# Designing a minibinder against phospholipase A2

The target was phospholipase A2: MESVRLLLLLLFTTVSGKSHVHRRGLTELATTITCATKSSALVYLKYGCYCGLGGSGQPQDQVDWCCQKHDCCYKAASDAGCIPKLQTYSWNCVNNTVECASSQSKCAAIACKCDQELSHCLASAKYNKKHFLSLASDCGDQSPKCE

The starting minibinder was: NKVFEKYKKMLLKVLDKLEEAIADGDEEKYEEYEKEFLELLKKMRKEVDDPKQRKEIKKLIDAIEN

This is the structural model for those sequences.
Amino acid sequence: MESVRLLLLLLFTTVSGKSHVHRRGLTELATTITCATKSSALVYLKYGCYCGLGGSGQPQDQVDWCCQKHDCCYKAASDAGCIPKLQTYSWNCVNNTVECASSQSKCAAIACKCDQELSHCLASAKYNKKHFLSLASDCGDQSPKCE
Amino acid sequence: NKVFEKYKKMLLKVLDKLEEAIADGDEEKYEEYEKEFLELLKKMRKEVDDPKQRKEIKKLIDAIEN
Repeated sequence: MESVRLLLLLLFTTVSGKSHVHRRGLTELATTITCATKSSALVYLKYGCYCGLGGSGQPQDQVDWCCQKHDCCYKAASDAGCIPKLQTYSWNCVNNTVECASSQSKCAAIACKCDQELSHCLASAKYNKKHFLSLASDCGDQSPKCE
Repeated sequence: NKVFEKYKKMLLKVLDKLEEAIADGDEEKYEEYEKEFLELLKKMRKEVDDPKQRKEIKKLIDAIEN
């Protein structure tokens, strides 16, 4: 599977601190997460109410709050006319810290900043396996607003 | 939900293997365990009866495969 192999190669290059150019935006999200957390991004593929493919409801823990804020960051980017999920950008992994390149387009800088903030938030949050593959029914009907 | 919880436990074990492969820098094992993770999702989708759960599992499979 070409996508699985591409993700694997990018994960190992980000761990080694190599520069990333010409990647799909979703791939960059996965590799920035691994840079900061030293974990496979697959642990966040579906976690809590907000981590993964969008979400709603009450965030279940600090990891889930990181993802809720990231969803808000992407929405703000979309309101500014960007497509952050598809936006590629330049960045470096330096000592497990995501560093966005200083000279790039407005939308690339915004997408990188969103993913940087998520990755650093996740690195400081405790991962709880009980929230892996949470059901929508566990999230409730009330969603905090973006702030 | 017994089938869902069975596969959730199996998927979590594969996630542990993926974490070990990253810690060891073992690209070949990481690729192997990613394939195992994907295959478990595909089996899970076939065995789960709840249509909403099957749809969510399909989204996860598509996210990995494109």

Nothing here was measured in the lab; all structures and effects on binding are computed predictions.

## Helix 3 and the middle of helix 1

As a result of the first swap, K52E, predicted affinity was lost. The binder's K52, on helix 3, had no steady partner, whereas the glutamate hydrogen-bonded to the backbone of the target's S137. But the binder shifted, and its E19 and Y30 gave up contacts with the target's S39 and S40, which may have outweighed the new bond.

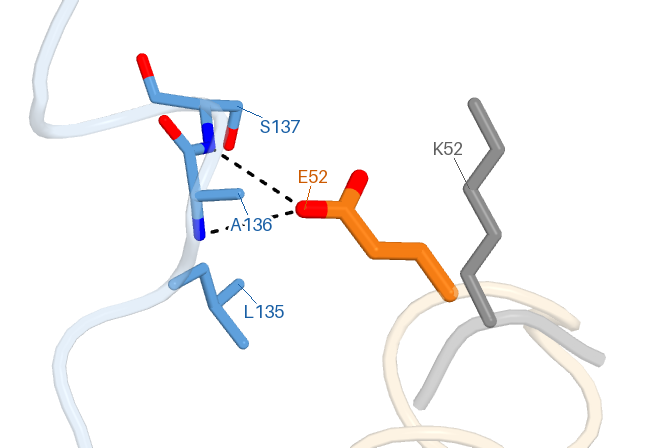
K52E near the target's L135, A136 and S137, with the old side chain gray, the new one orange and target residues blue. Each close-up shows one of several predicted models, with close polar atoms joined by dashes; the text follows the consensus of the predictions, so the two can differ.

With L15W/D16L/L60I, again made on the starting design, the binder was expected to bind far less tightly, and it could not be placed reliably on the target. On helix 1, L15 had rested against the target's L42, V43 and F132, and D16 had formed a salt bridge with its K129. On helix 3, L60 had covered the target's L45 and K46. Tryptophan adds bulk, leucine cannot form a salt bridge and isoleucine branches closer to the backbone, so any of them could have contributed.

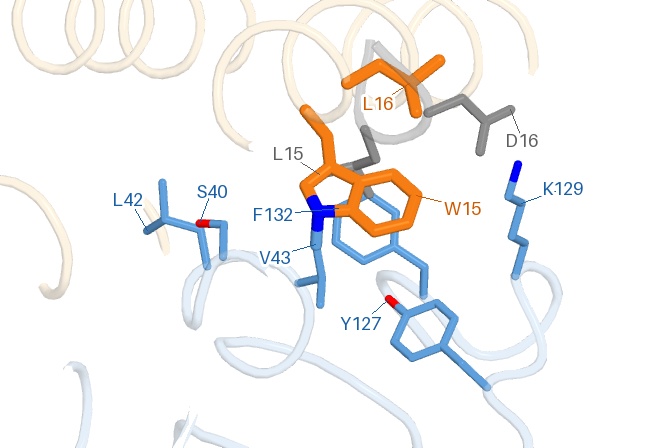
L15W/D16L beside the target's L42, V43, K129 and F132.

L18M was a predicted loss for binding. The helix 1 leucine had only grazed the target's S40 and L42, and methionine reached both properly. However, the binder's E19, I22 and Y30 each lost contact with the target's S39 or S40 in some respect, so the longer side chain may have unsettled its neighbors.

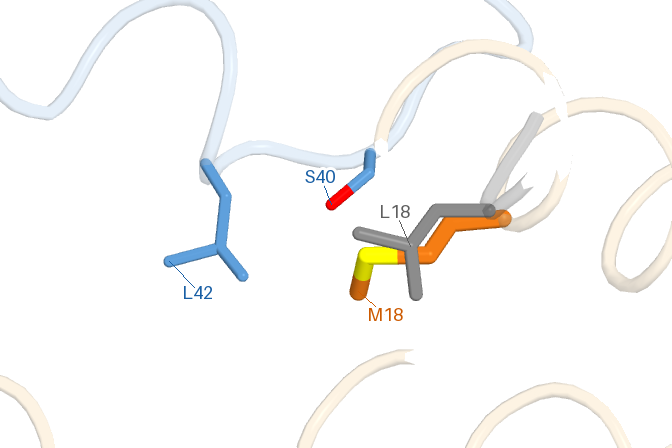
L18M beside the target's S40 and L42.

The L11S variant was predicted to associate much less readily than the starting design. Serine still touched the target's F132 from helix 1, as leucine had, but the binder moved and its E19 lost a hydrogen bond to the backbone of the target's S40. A small polar side chain probably made a poor cover for an aromatic ring.

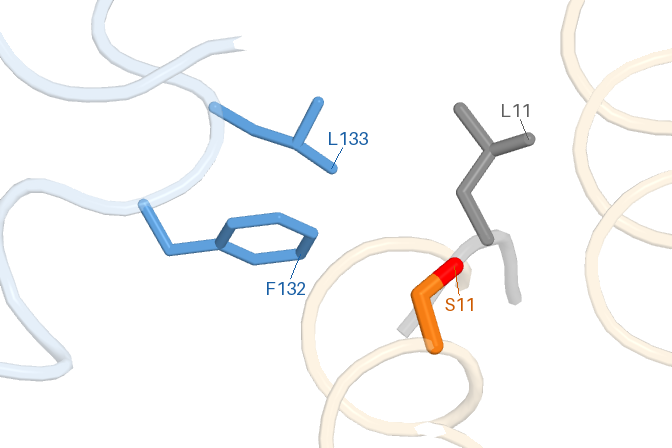
L11S beside the target's F132 and L133.

## The end of helix 3 and the start of helix 1

As a result of K52E/A63L/I64M, predicted affinity was gained. The binder's A63 had scarcely reached the target's L45, whereas leucine settled against it. Methionine kept the hold that I64 had on the target's L42 and L45, and F37 on helix 2 now met that L45 too. E52 had no lasting contact this time. Fuller hydrophobic coverage was a plausible explanation, though no single swap could take the credit. This became the best design so far, with all three carried forward.

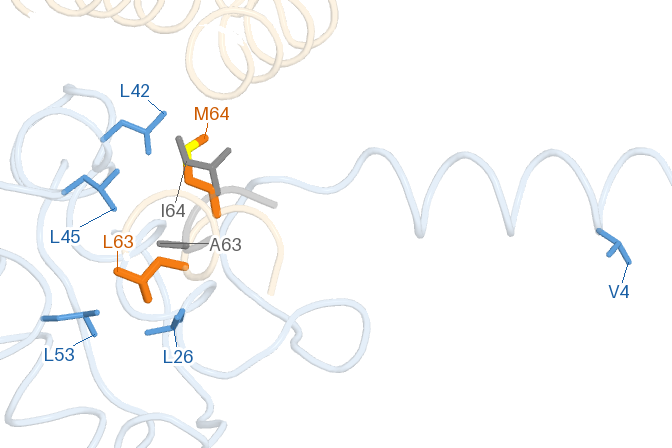
A63L/I64M near the target's L42, L45 and L53.

With F4R, the binder was expected to bind more tightly. Phenylalanine, near the start of helix 1, had lain against the target's L133 and L135. Arginine kept those contacts and added a hydrogen bond to the backbone of that L133, while the binder's E56 came up against the target's K46. Arginine's long hydrocarbon stem and polar tip probably suited a loop offering both leucines and accessible backbone. The swap was kept.

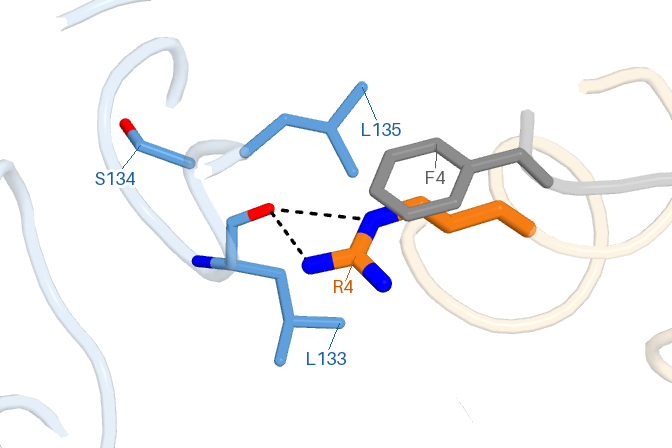
F4R beside the target's L133, S134 and L135.

## Around the target's F132, K46 and L53

L12Y/E56V/K59E was a large predicted loss for binding. On helix 1, tyrosine kept leucine's contacts with the target's K129 and F132 and hydrogen-bonded to the K129 backbone. On helix 3, valine still touched the target's K46 but lacked glutamate's complementary charge, and E59 only brushed the target's L53, where lysine had rested. The binder shifted: its I22 reached the target's T34, but its R4, K8 and E19 stopped leaning on L133, F132 and S39, respectively. The damage could not be assigned to one swap.

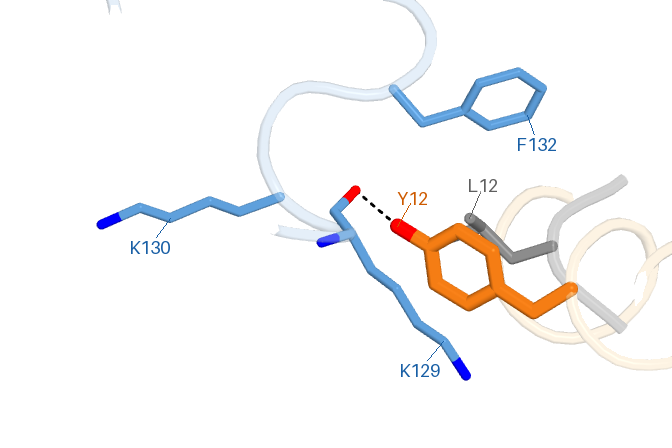
L12Y beside the target's K129, K130 and F132.

The L15Q/L60Q variant was predicted to associate far less readily than the best design so far, and no dependable bound arrangement emerged. The binder's L15 had faced the target's L42, V43 and F132, while L60 had spanned its L45, K46 and L53. Both hydrophobic contacts turned polar at once, so this step could not show whether one mattered more.

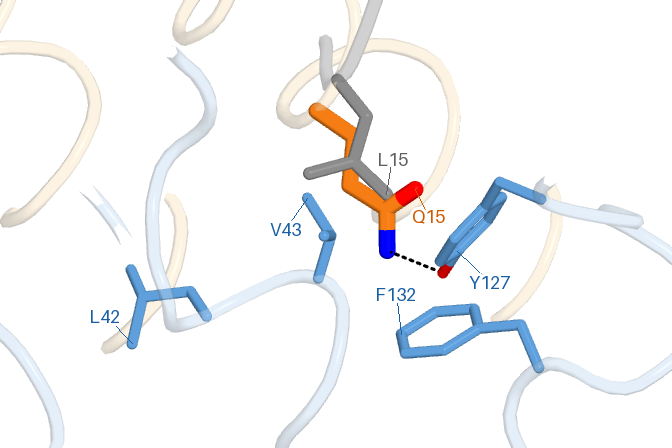
L15Q among the target's L42, V43, Y127 and F132.

As a result of E31Q/E56Y, much predicted affinity was lost. Position 31, on helix 2, made no steady contact either way. Y56 stayed against the target's K46 and reached its L53, even hydrogen-bonding to that backbone. Meanwhile, the binder's Q53 left the target's L135, and its L63 left L45. Disturbed helix 3 packing, or the missing negative charge beside the target's lysine, may have cost more than the ring supplied.

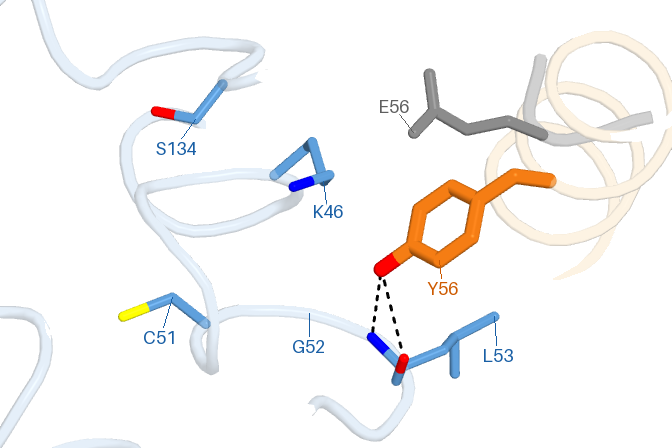
E56Y near the target's K46, G52 and L53.

With E5M/E27D/L60A, the binder was expected to bind much less tightly. Its positions 5 and 27 had no consistent target partner before or after. Alanine at 60 retained the target's L45 but fell short of K46 and L53. The binder shifted, and its E56 also came away from the target's K46. That made the shortened side chain at 60 the likeliest cause, although it was not tested alone.

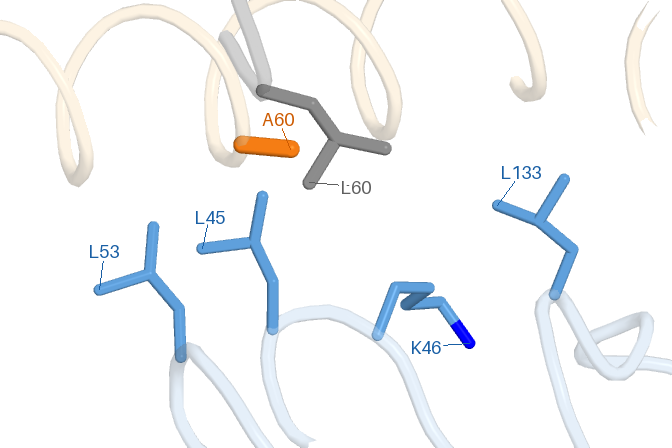
L60A near the target's L45, K46 and L53.

L12I/E56N was a heavy predicted loss for binding. Isoleucine kept the target's F132 but missed its K129, and asparagine traded the target's K46 for L53. The binder's Q53 and L63 also lost touch with the target's L135 and L53, respectively. Every replacement of E56 had removed its charge and fared badly, hinting that an acid suited this spot, but each had come with other swaps.

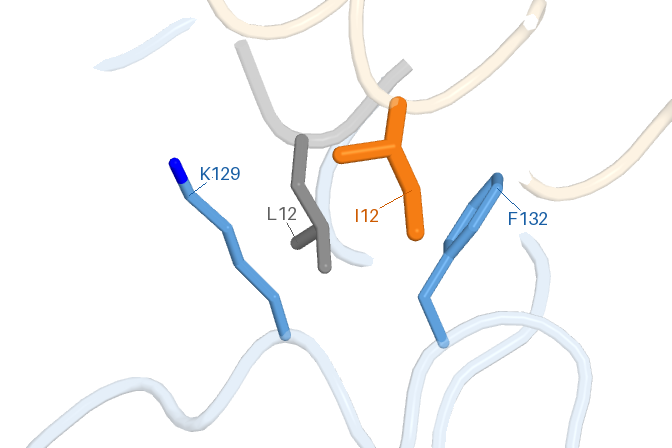
L12I beside the target's K129 and F132.

## Positions 15 and 19 and the rest of the binding face

The L15Q/E19N variant was predicted to associate more readily than the best design so far. Glutamine gave up leucine's contacts with the target's L42 and F132, kept V43 and hydrogen-bonded to Y127. Asparagine lost glutamate's hydrogen bond to the target's S39, but still lay against it and bonded to the S40 backbone. The binder resettled, bringing its L18 onto the target's S40 and L42, and its I22 onto T34.

Neutral amides seemed to suit this partly polar patch, though neither swap was isolated. Since Q15 was tolerated here, the earlier L15Q/L60Q result probably owed more to L60Q or to that pairing. Both L15Q and E19N were carried forward.

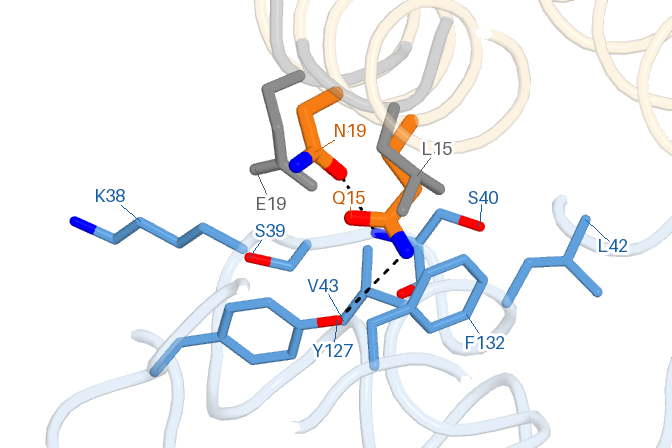
L15Q/E19N near the target's S39, S40, V43 and Y127.

As a result of L63A, predicted affinity was essentially neither gained nor lost. The binder's leucine had touched the target's L45 and L53, while alanine only skimmed L45. Those contacts were apparently dispensable by this stage, which cautioned against crediting A63L for the earlier gain. The best design so far kept L63.

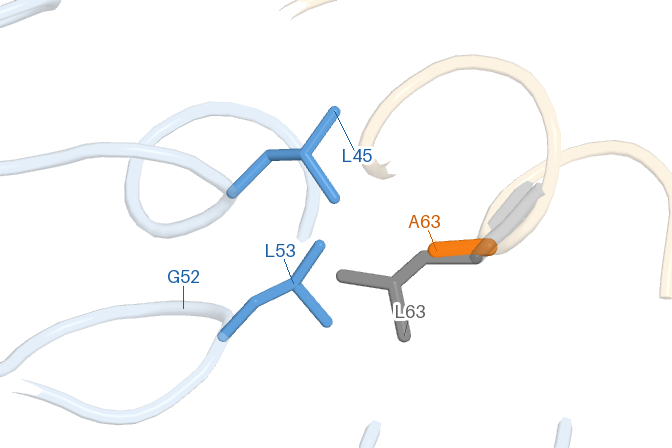
L63A near the target's L45, G52 and L53.

With Q15R/N19E/Q53E, the binder was expected to bind far less tightly. Arginine lay against the target's V43 and Y127 without glutamine's hydrogen bond. E19 bonded to the target's S39 instead of the S40 backbone, and E53 largely withdrew from its L135. The binder moved, breaking the salt bridge from its D16 to the target's K129 and parting its E56 and L63 from K46 and L53. Arginine's charge near the target's K129 may have contributed, but the swaps could not be separated.

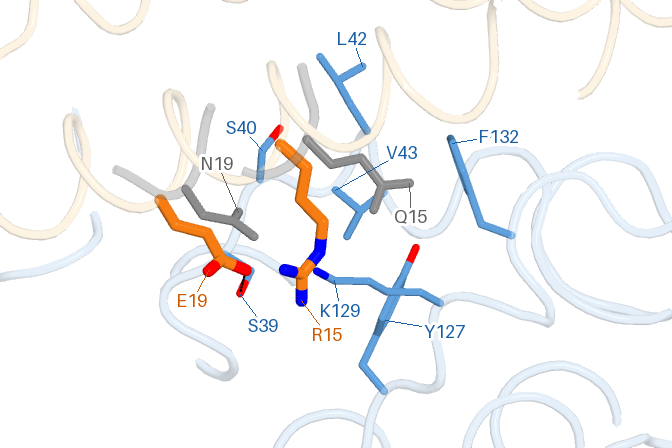
Q15R/N19E near the target's S39, S40, V43, Y127 and K129.

Q15Y was a large predicted loss for binding. Tyrosine touched the target's V43, Y127 and K129, but the hydrogen bond to Y127 disappeared, as did one from the binder's R4 to the backbone of the target's S134. Leucine had been workable here without bonding to Y127, so the ring's bulk was probably part of the problem.

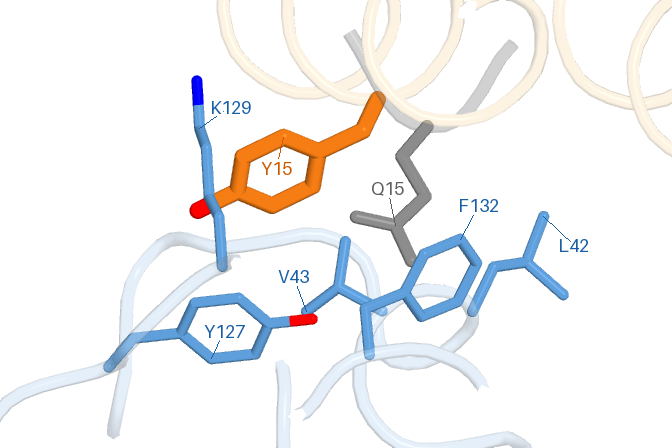
Q15Y among the target's V43, Y127, K129 and F132.

The Q15D/E31Q/L63N variant was predicted to associate less readily than the best design so far. The shorter aspartate kept the target's V43 but hydrogen-bonded to S40 instead of Y127. Q31 remained without a steady partner, and N63 only grazed the target's L45 and L53. As the binder shifted, its K8 slid from the target's F132 and L133 toward K129 and K130, its Y30 met the target's L8, and its D16 lost the salt bridge. Position 63 had tolerated alanine, making D15 a reasonable but unproven suspect.

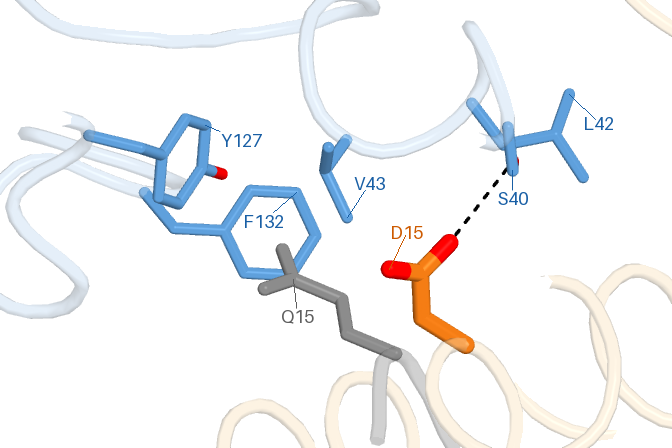
Q15D near the target's S40, V43 and Y127.

As a result of E27D, predicted affinity stayed about the same. Neither acid held a steady target contact from helix 2, and the charge was unchanged. The swap was not kept, but it suggested that E27D had contributed little to the E5M/E27D/L60A loss.

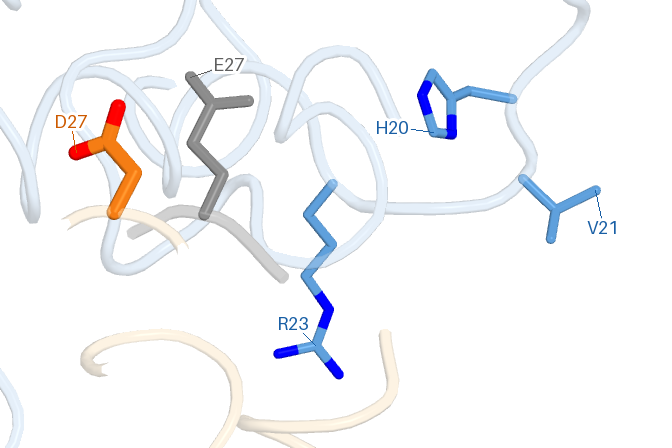
E27D with the target's H20, V21 and R23.

With N19W/F37V, the binder was expected to bind much less tightly, and its position on the target became uncertain. Its N19 had fitted against the target's S39 and bonded to the S40 backbone, while its F37 had bridged the target's L42, L45 and F132. Tryptophan may have crowded the serine loop, and valine may have left a hydrophobic gap; either could have been enough.

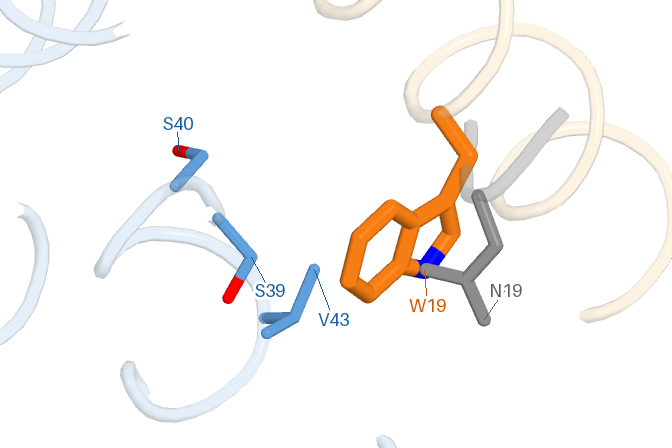
N19W beside the target's S39, S40 and V43.

## The whole interface

The best design overall carried F4R/L15Q/E19N/K52E/A63L/I64M. It was predicted to bind far better than the start, with a confidently modelled interface: NKVREKYKKMLLKVQDKLNEAIADGDEEKYEEYEKEFLELLKKMRKEVDDPEQRKEIKKLIDLMEN

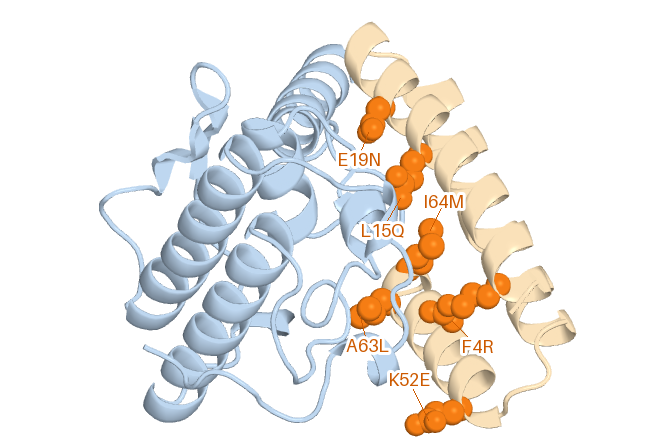
The final complex, with the target pale blue, the binder pale orange and side chains that differ from the start as orange spheres.

The predictions favored hydrophobic cover for the target's L42, L45 and F132, supplied by the binder's L11, L12, F37, L60 and M64. L11 had the most direct support, and every variant replacing L60 also fared badly. Position 63 could be leucine or alanine.

Around that center, they favored well-fitted polar side chains. The binder's R4 and K8 bonded to the backbone of the target's K130 to S134 stretch, and Q15 reached its Y127. The binder's N19 and Y30 met the target's S39 and S40 loop, while the acids D16 and E56 sat by its K129 and K46, respectively.

The predictions argued against serine at binder position 11, methionine at 18 and tyrosine at 15. Less certainly, they disfavored a charge at 15, a small or polar residue at 60, and removing the acid at 56. A new contact was no guarantee of tighter predicted binding when established ones were lost elsewhere.